# Substitutions in an antibody Fv against an Acinetobacter HTH protein

The target was the HTH asnC-type domain-containing protein from Acinetobacter, possibly a single domain of it.

Target sequence: MNVSIAQQNERIDNRILNALRIEDRLSRVALAKKTGLDLEDVKISIQRLKKQGYVETRGSACFLTELAEDVCF

Starting Fv, with heavy and light chains each numbered sequentially: VH: QVQLVQSGAEVKKPGASVKVSCKASGYTFTKRAIHWVRQAPGQGLEWMGYIYPKYSITKYNEKFKGKATMTSDTSASTAYMELSSLRSDDTAVYYCARPKSRNKRKEVYWGQGTTVTVSS VL: DIVMTQSPSTLSASVGDRVTITCKASQSLDNFRAWYQQKPGKAPKLLISDISRLQSGVPSRFSGSGSGTEFTLTISSLQPDDFATYFCQQIYNSRSTFGQGTKLEIK

Nothing was measured in a laboratory: every structure was predicted, and every effect was judged from the computed interface.

## Step 1: Heavy K100I and light D30H

Heavy K100I with light D30H left predicted binding about the same. Heavy K100 had made backbone hydrogen bonds with target V71 and C72, whereas the isoleucine found no lasting contact. Light D30 had hydrogen-bonded to target N18, and the histidine kept a link through its backbone. The pose shifted, bringing heavy A33 and H35 to target D70, which may have offset the loss. The starting design remained the running best.

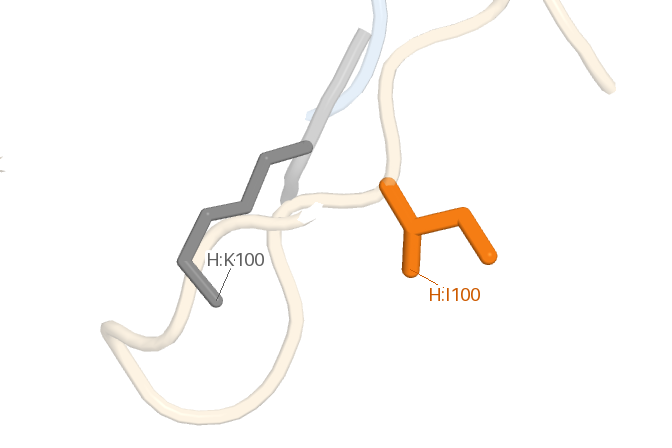
Heavy K100I, with the old binder laid onto the new pose, the old side chain gray and the new orange; target residues, blue in close-ups, are too distant to appear here. In every panel, a dashed line is a polar contact in that particular model; the text counts only contacts that most of the models share.

## Step 2: Heavy N103Y

With heavy N103Y, the modelled interaction was essentially unchanged. This CDR-H3 asparagine had hydrogen-bonded to target E69, which the tyrosine only grazed, so the bond probably contributed little. The substitution was not kept.

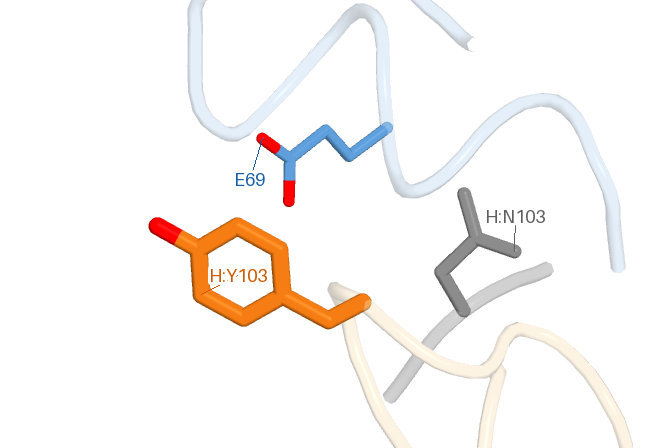
Heavy N103Y beside target E69.

## Step 3: Heavy R98L and light I91L

The variant carrying heavy R98L and light I91L was predicted to bind about as well as the running best. Heavy R98 had only brushed target F73, while light I91 had rested against target V71 and C72. The variant could not be placed reliably, so contacts could not explain the result. Neither leucine was retained.

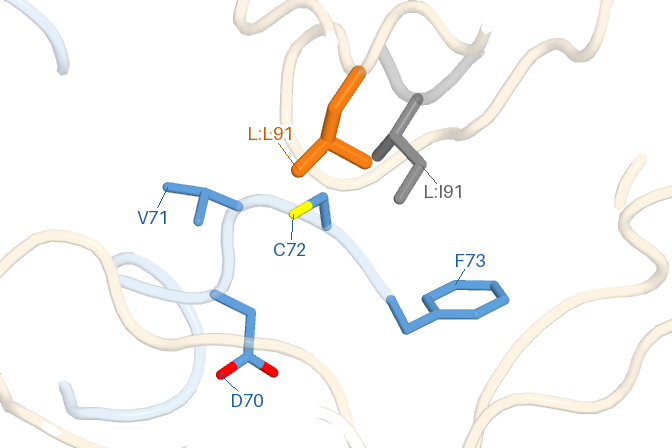
Light I91L with target D70, V71, C72 and F73.

## Step 4: Light F32S and N93S

Combining light F32S and N93S weakened the modelled interaction. Light F32 had covered target V71 and C72, and light N93 had hydrogen-bonded to target E10. Small serines may have lacked the surface or reach to replace them, but the new pose was uncertain and neither substitution was tested alone. Both were dropped.

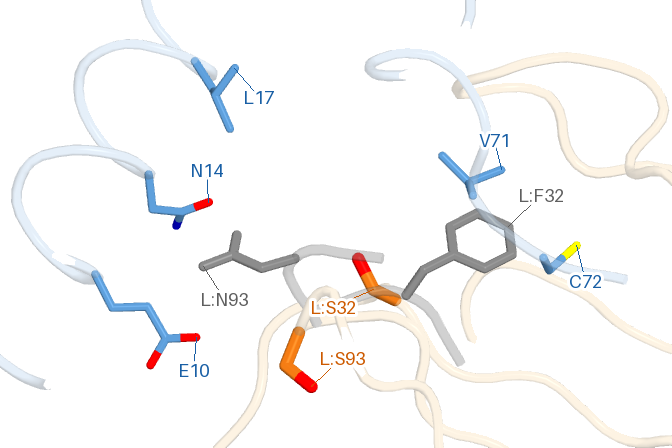
Light N93S and F32S, laid onto the earlier design's pose, with target E10, N14, L17, V71 and C72.

## Step 5: Heavy R98M

Heavy R98M made no appreciable difference to predicted binding. No dependable pose emerged, although the result fitted the arginine's marginal contact with target F73. The starting design was still the running best.

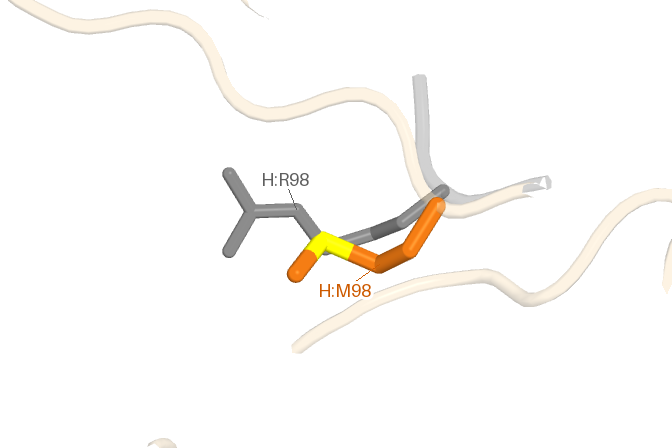
Heavy R98M, laid onto the earlier design's pose, with no target residue near enough to draw.

## Step 6: Light N93F

After light N93F, the Fv was predicted to bind better. The CDR-L3 asparagine had engaged only target E10. The phenylalanine lay against target E10, D13, N14, L17, L49 and Y54, and its backbone hydrogen-bonded to target N14 and R21. Burying a large ring beside leucines and a tyrosine plausibly outweighed the old polar bond.

The pose also moved: heavy A33 gained contact with target D70, and heavy K100 lost its backbone bonds to target V71 and C72. This variant became the running best.

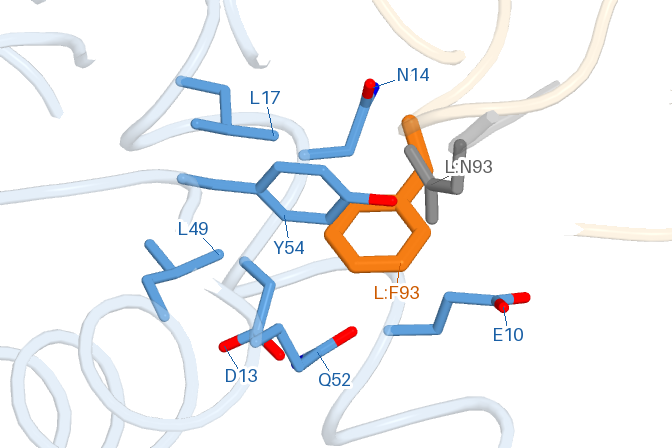
Light N93F among target E10, D13, N14, L17, L49, Q52 and Y54.

## Step 7: Heavy S101Y and K106Y

The modelled interaction got stronger with heavy S101Y and K106Y, both in CDR-H3. Heavy S101 had had no consistent partner, but its replacement hydrogen-bonded to target R21 and lay against target R21, E69 and C72. Heavy Y106 preserved the lysine's packing with target C72 and F73, though not its hydrogen bond to the latter's backbone.

Tyrosine offers a broad ring and a hydroxyl, a sensible match for this partly charged, partly nonpolar surface. The individual contributions were not separated, and both substitutions joined the running best.

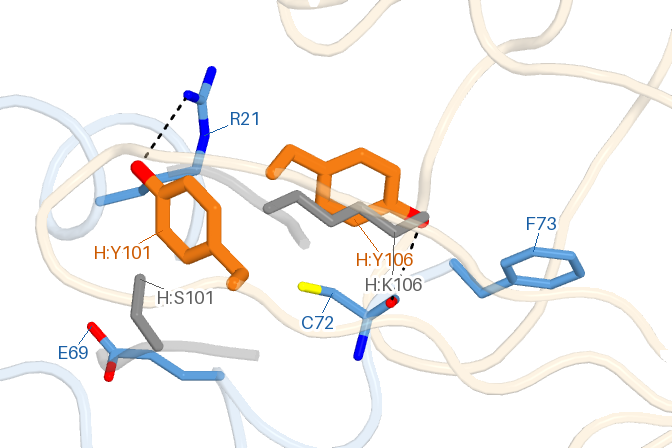
Heavy K106Y and S101Y with target R21, E69, C72 and F73.

## Step 8: Light F32P and F93Y

Light F32P plus F93Y gave a variant predicted to bind worse. In CDR-L1, the proline kept the phenylalanine's contact with target R21 but lost target C72. Light F93 had by now settled among target L17, N18, R21, L64, A68 and C72; the tyrosine instead sat against target E10, N14 and L17 and hydrogen-bonded to target Q52.

The hydroxyl's need for a partner may have redirected the ring, or the proline may have offered too little surface. Both substitutions were discarded.

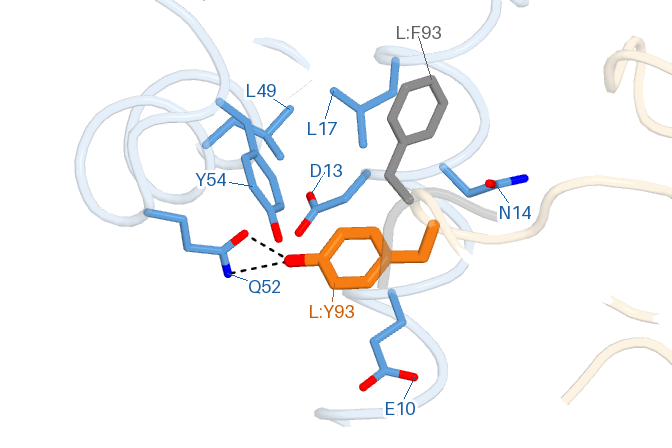
Light F93Y with target E10, D13, N14, L17, L49, Q52 and Y54.

## Step 9: Heavy P99V

Heavy P99V made the modelled interaction weaker. The proline had touched target F73, and the valine reached target D70 as well. However, heavy A33 and H35 switched from target V71 to D70, and heavy Y52 lost its hydrogen bond to that aspartate. Proline's rigidity may have held the base of CDR-H3 in a more favorable arrangement. The running best kept its proline.

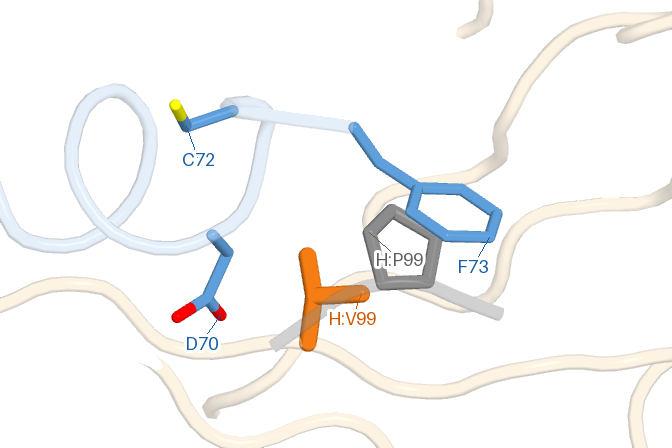
Heavy P99V with target D70, C72 and F73.

## Step 10: Heavy T58I

With heavy T58I, the design was predicted to bind better. Neither threonine nor isoleucine at this CDR-H2 position made a persistent target contact, so direct contacts did not explain the gain. Nearby heavy K54 acquired a salt bridge with target E66, suggesting an indirect effect on the loop. The substitution was carried into the running best.

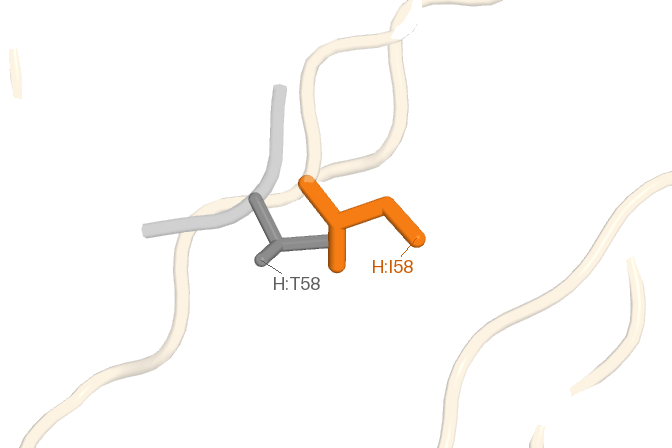
Heavy T58I, with no target residue close enough to show.

## Step 11: Heavy P99V and light I91T

Pairing heavy P99V with light I91T made the modelled interaction much weaker. The valine again added target D70, while heavy A33 and H35 lost target V71. Light T91 kept the isoleucine's contacts with target C72 and F73 and added a hydrogen bond to target R21.

The loss exceeded that from valine alone on the previous running best, suggesting that a smaller, polar side chain suited this nonpolar patch poorly. The pair was rejected.

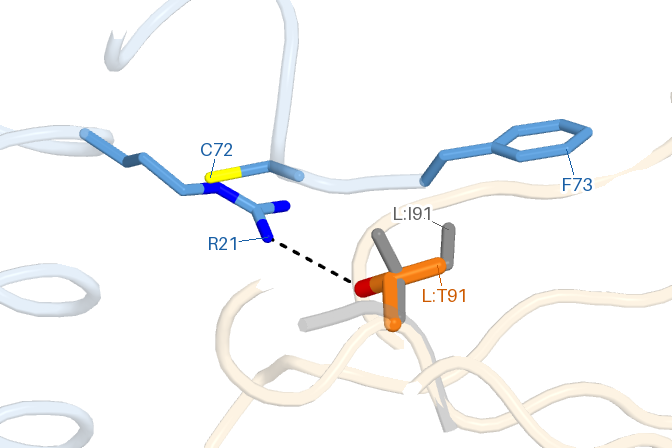
Light I91T with target R21, C72 and F73.

## Step 12: Heavy P99V and N103R

An Fv with heavy P99V and N103R was predicted to bind far worse. The valine touched target D70 and F73, and the same contacts with target V71 disappeared. Heavy N103 had no stable partner in the running best, whereas the arginine formed a backbone-to-backbone hydrogen bond with target R21. Together the substitutions may have reshaped CDR-H3 unfavorably, although the contacts did not explain the size of the loss. Neither was kept.

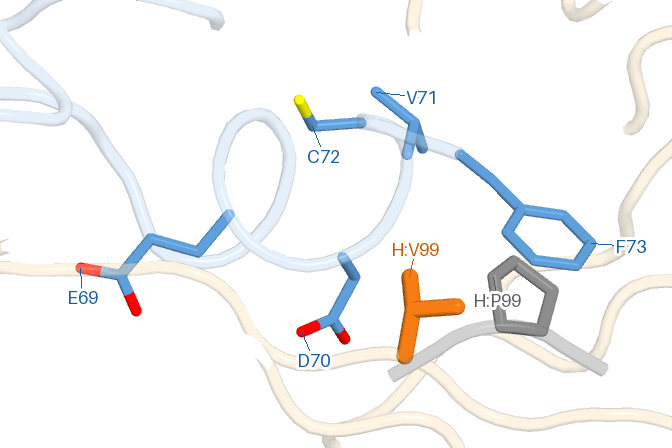
Heavy P99V with target E69, D70, V71, C72 and F73.

## Step 13: Heavy N103R and K104G

The modelled interaction weakened when heavy N103R was combined with heavy K104G. The arginine gained a salt bridge with target D24, and both new residues bonded through their backbones to target R21. In exchange, the lysine's packing and hydrogen bond with target I22 vanished, and heavy A33 and H35 again left target V71. Those losses, or glycine's flexibility, may have outweighed the new bonds. The running best stood.

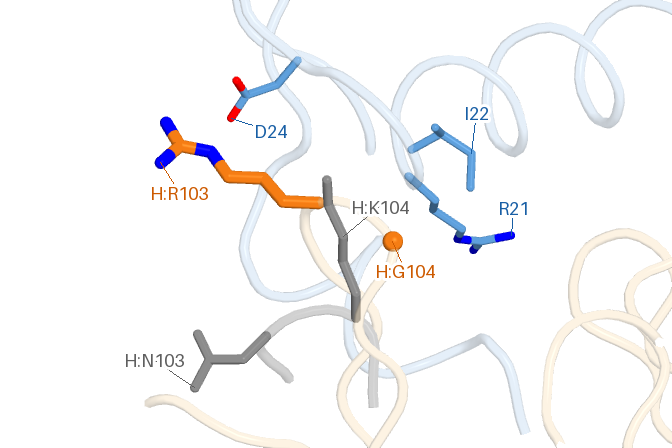
Heavy K104G and N103R with target R21, I22 and D24.

## Step 14: Light R95W

Light R95W was predicted to make binding much worse. The CDR-L3 arginine had lain along target E10 in a salt bridge, while the neutral tryptophan offered only a hydrogen bond. Elsewhere, heavy Y101 lost its hydrogen bond to target R21, and heavy R102 its salt bridge with target E66. Lost charge pairing and a bulky ring's disturbance of the fit were both plausible causes. The arginine stayed.

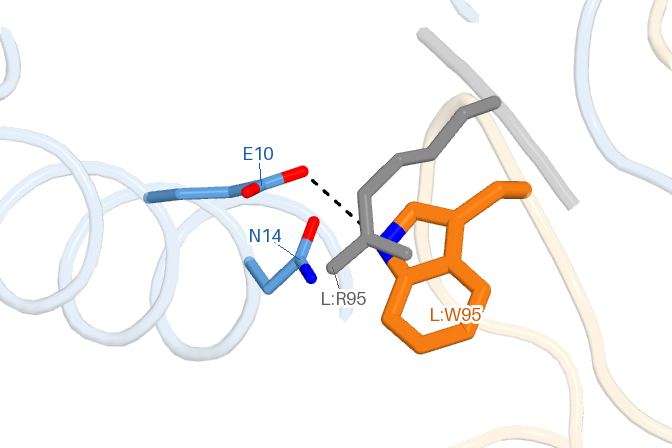
Light R95W with target E10 and N14.

## Step 15: Light I91T

On its own, light I91T greatly weakened the modelled interaction. The isoleucine had contacted target C72 and F73; the threonine touched only the latter and hydrogen-bonded to its backbone. Heavy Y106 also lost its packing against target C72. Here and in step 11, a new hydrogen bond apparently failed to compensate for reduced nonpolar bulk. The substitution was not adopted.

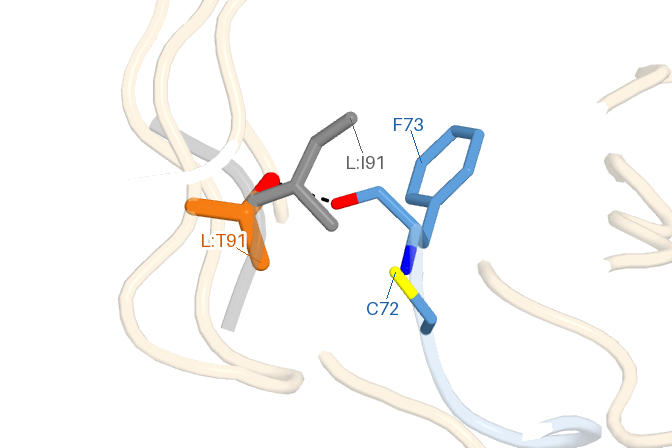
Light I91T with target C72 and F73.

## The overall best design

The best design came from step 10 and carried light N93F with heavy T58I, S101Y and K106Y. It was predicted to bind far better than the start, with moderate confidence in the modelled interface.

Final sequence: VH: QVQLVQSGAEVKKPGASVKVSCKASGYTFTKRAIHWVRQAPGQGLEWMGYIYPKYSIIKYNEKFKGKATMTSDTSASTAYMELSSLRSDDTAVYYCARPKYRNKRYEVYWGQGTTVTVSS VL: DIVMTQSPSTLSASVGDRVTITCKASQSLDNFRAWYQQKPGKAPKLLISDISRLQSGVPSRFSGSGSGTEFTLTISSLQPDDFATYFCQQIYFSRSTFGQGTKLEIK

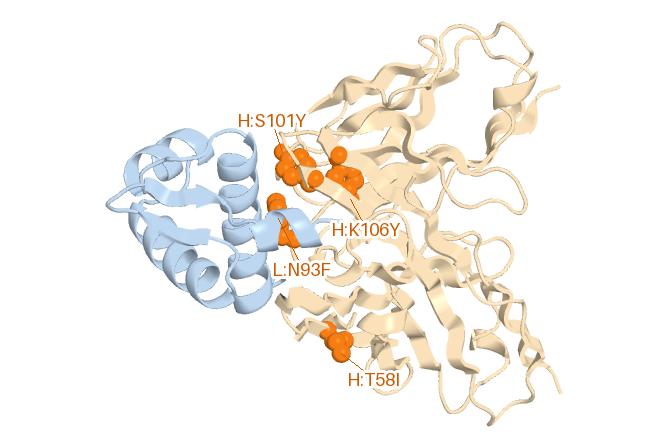
The final complex, with the target pale blue, the binder pale orange and side chains that differ from the start as orange spheres.

## What this target wants from a binder

The predictions favored a largely nonpolar enclosure for the target's terminal V71, C72 and F73. Heavy H35, V37, W47, A97, P99, V108 and W110 surrounded target F73 together with light I91, S96 and F98. Aromatic side chains were favored nearby: phenylalanine at light 93 against target L17, L64, A68 and C72, and tyrosines at heavy 101 and 106, tested only as a pair, around target R21 and C72.

Among charged contacts, the best supported was light R95 with target E10. Heavy R32, K54 and R102 also met the acidic patch of target E66, E69 and D70, but were never varied. Isoleucine was favored at heavy 58, apparently indirectly.

The predictions argued against threonine at light 91, tryptophan at light 95 and valine in place of heavy P99. Combinations that removed light F32 or heavy K104 also fared worse. An added hydrogen bond or salt bridge was a poor guide to predicted binding when existing packing was lost with it.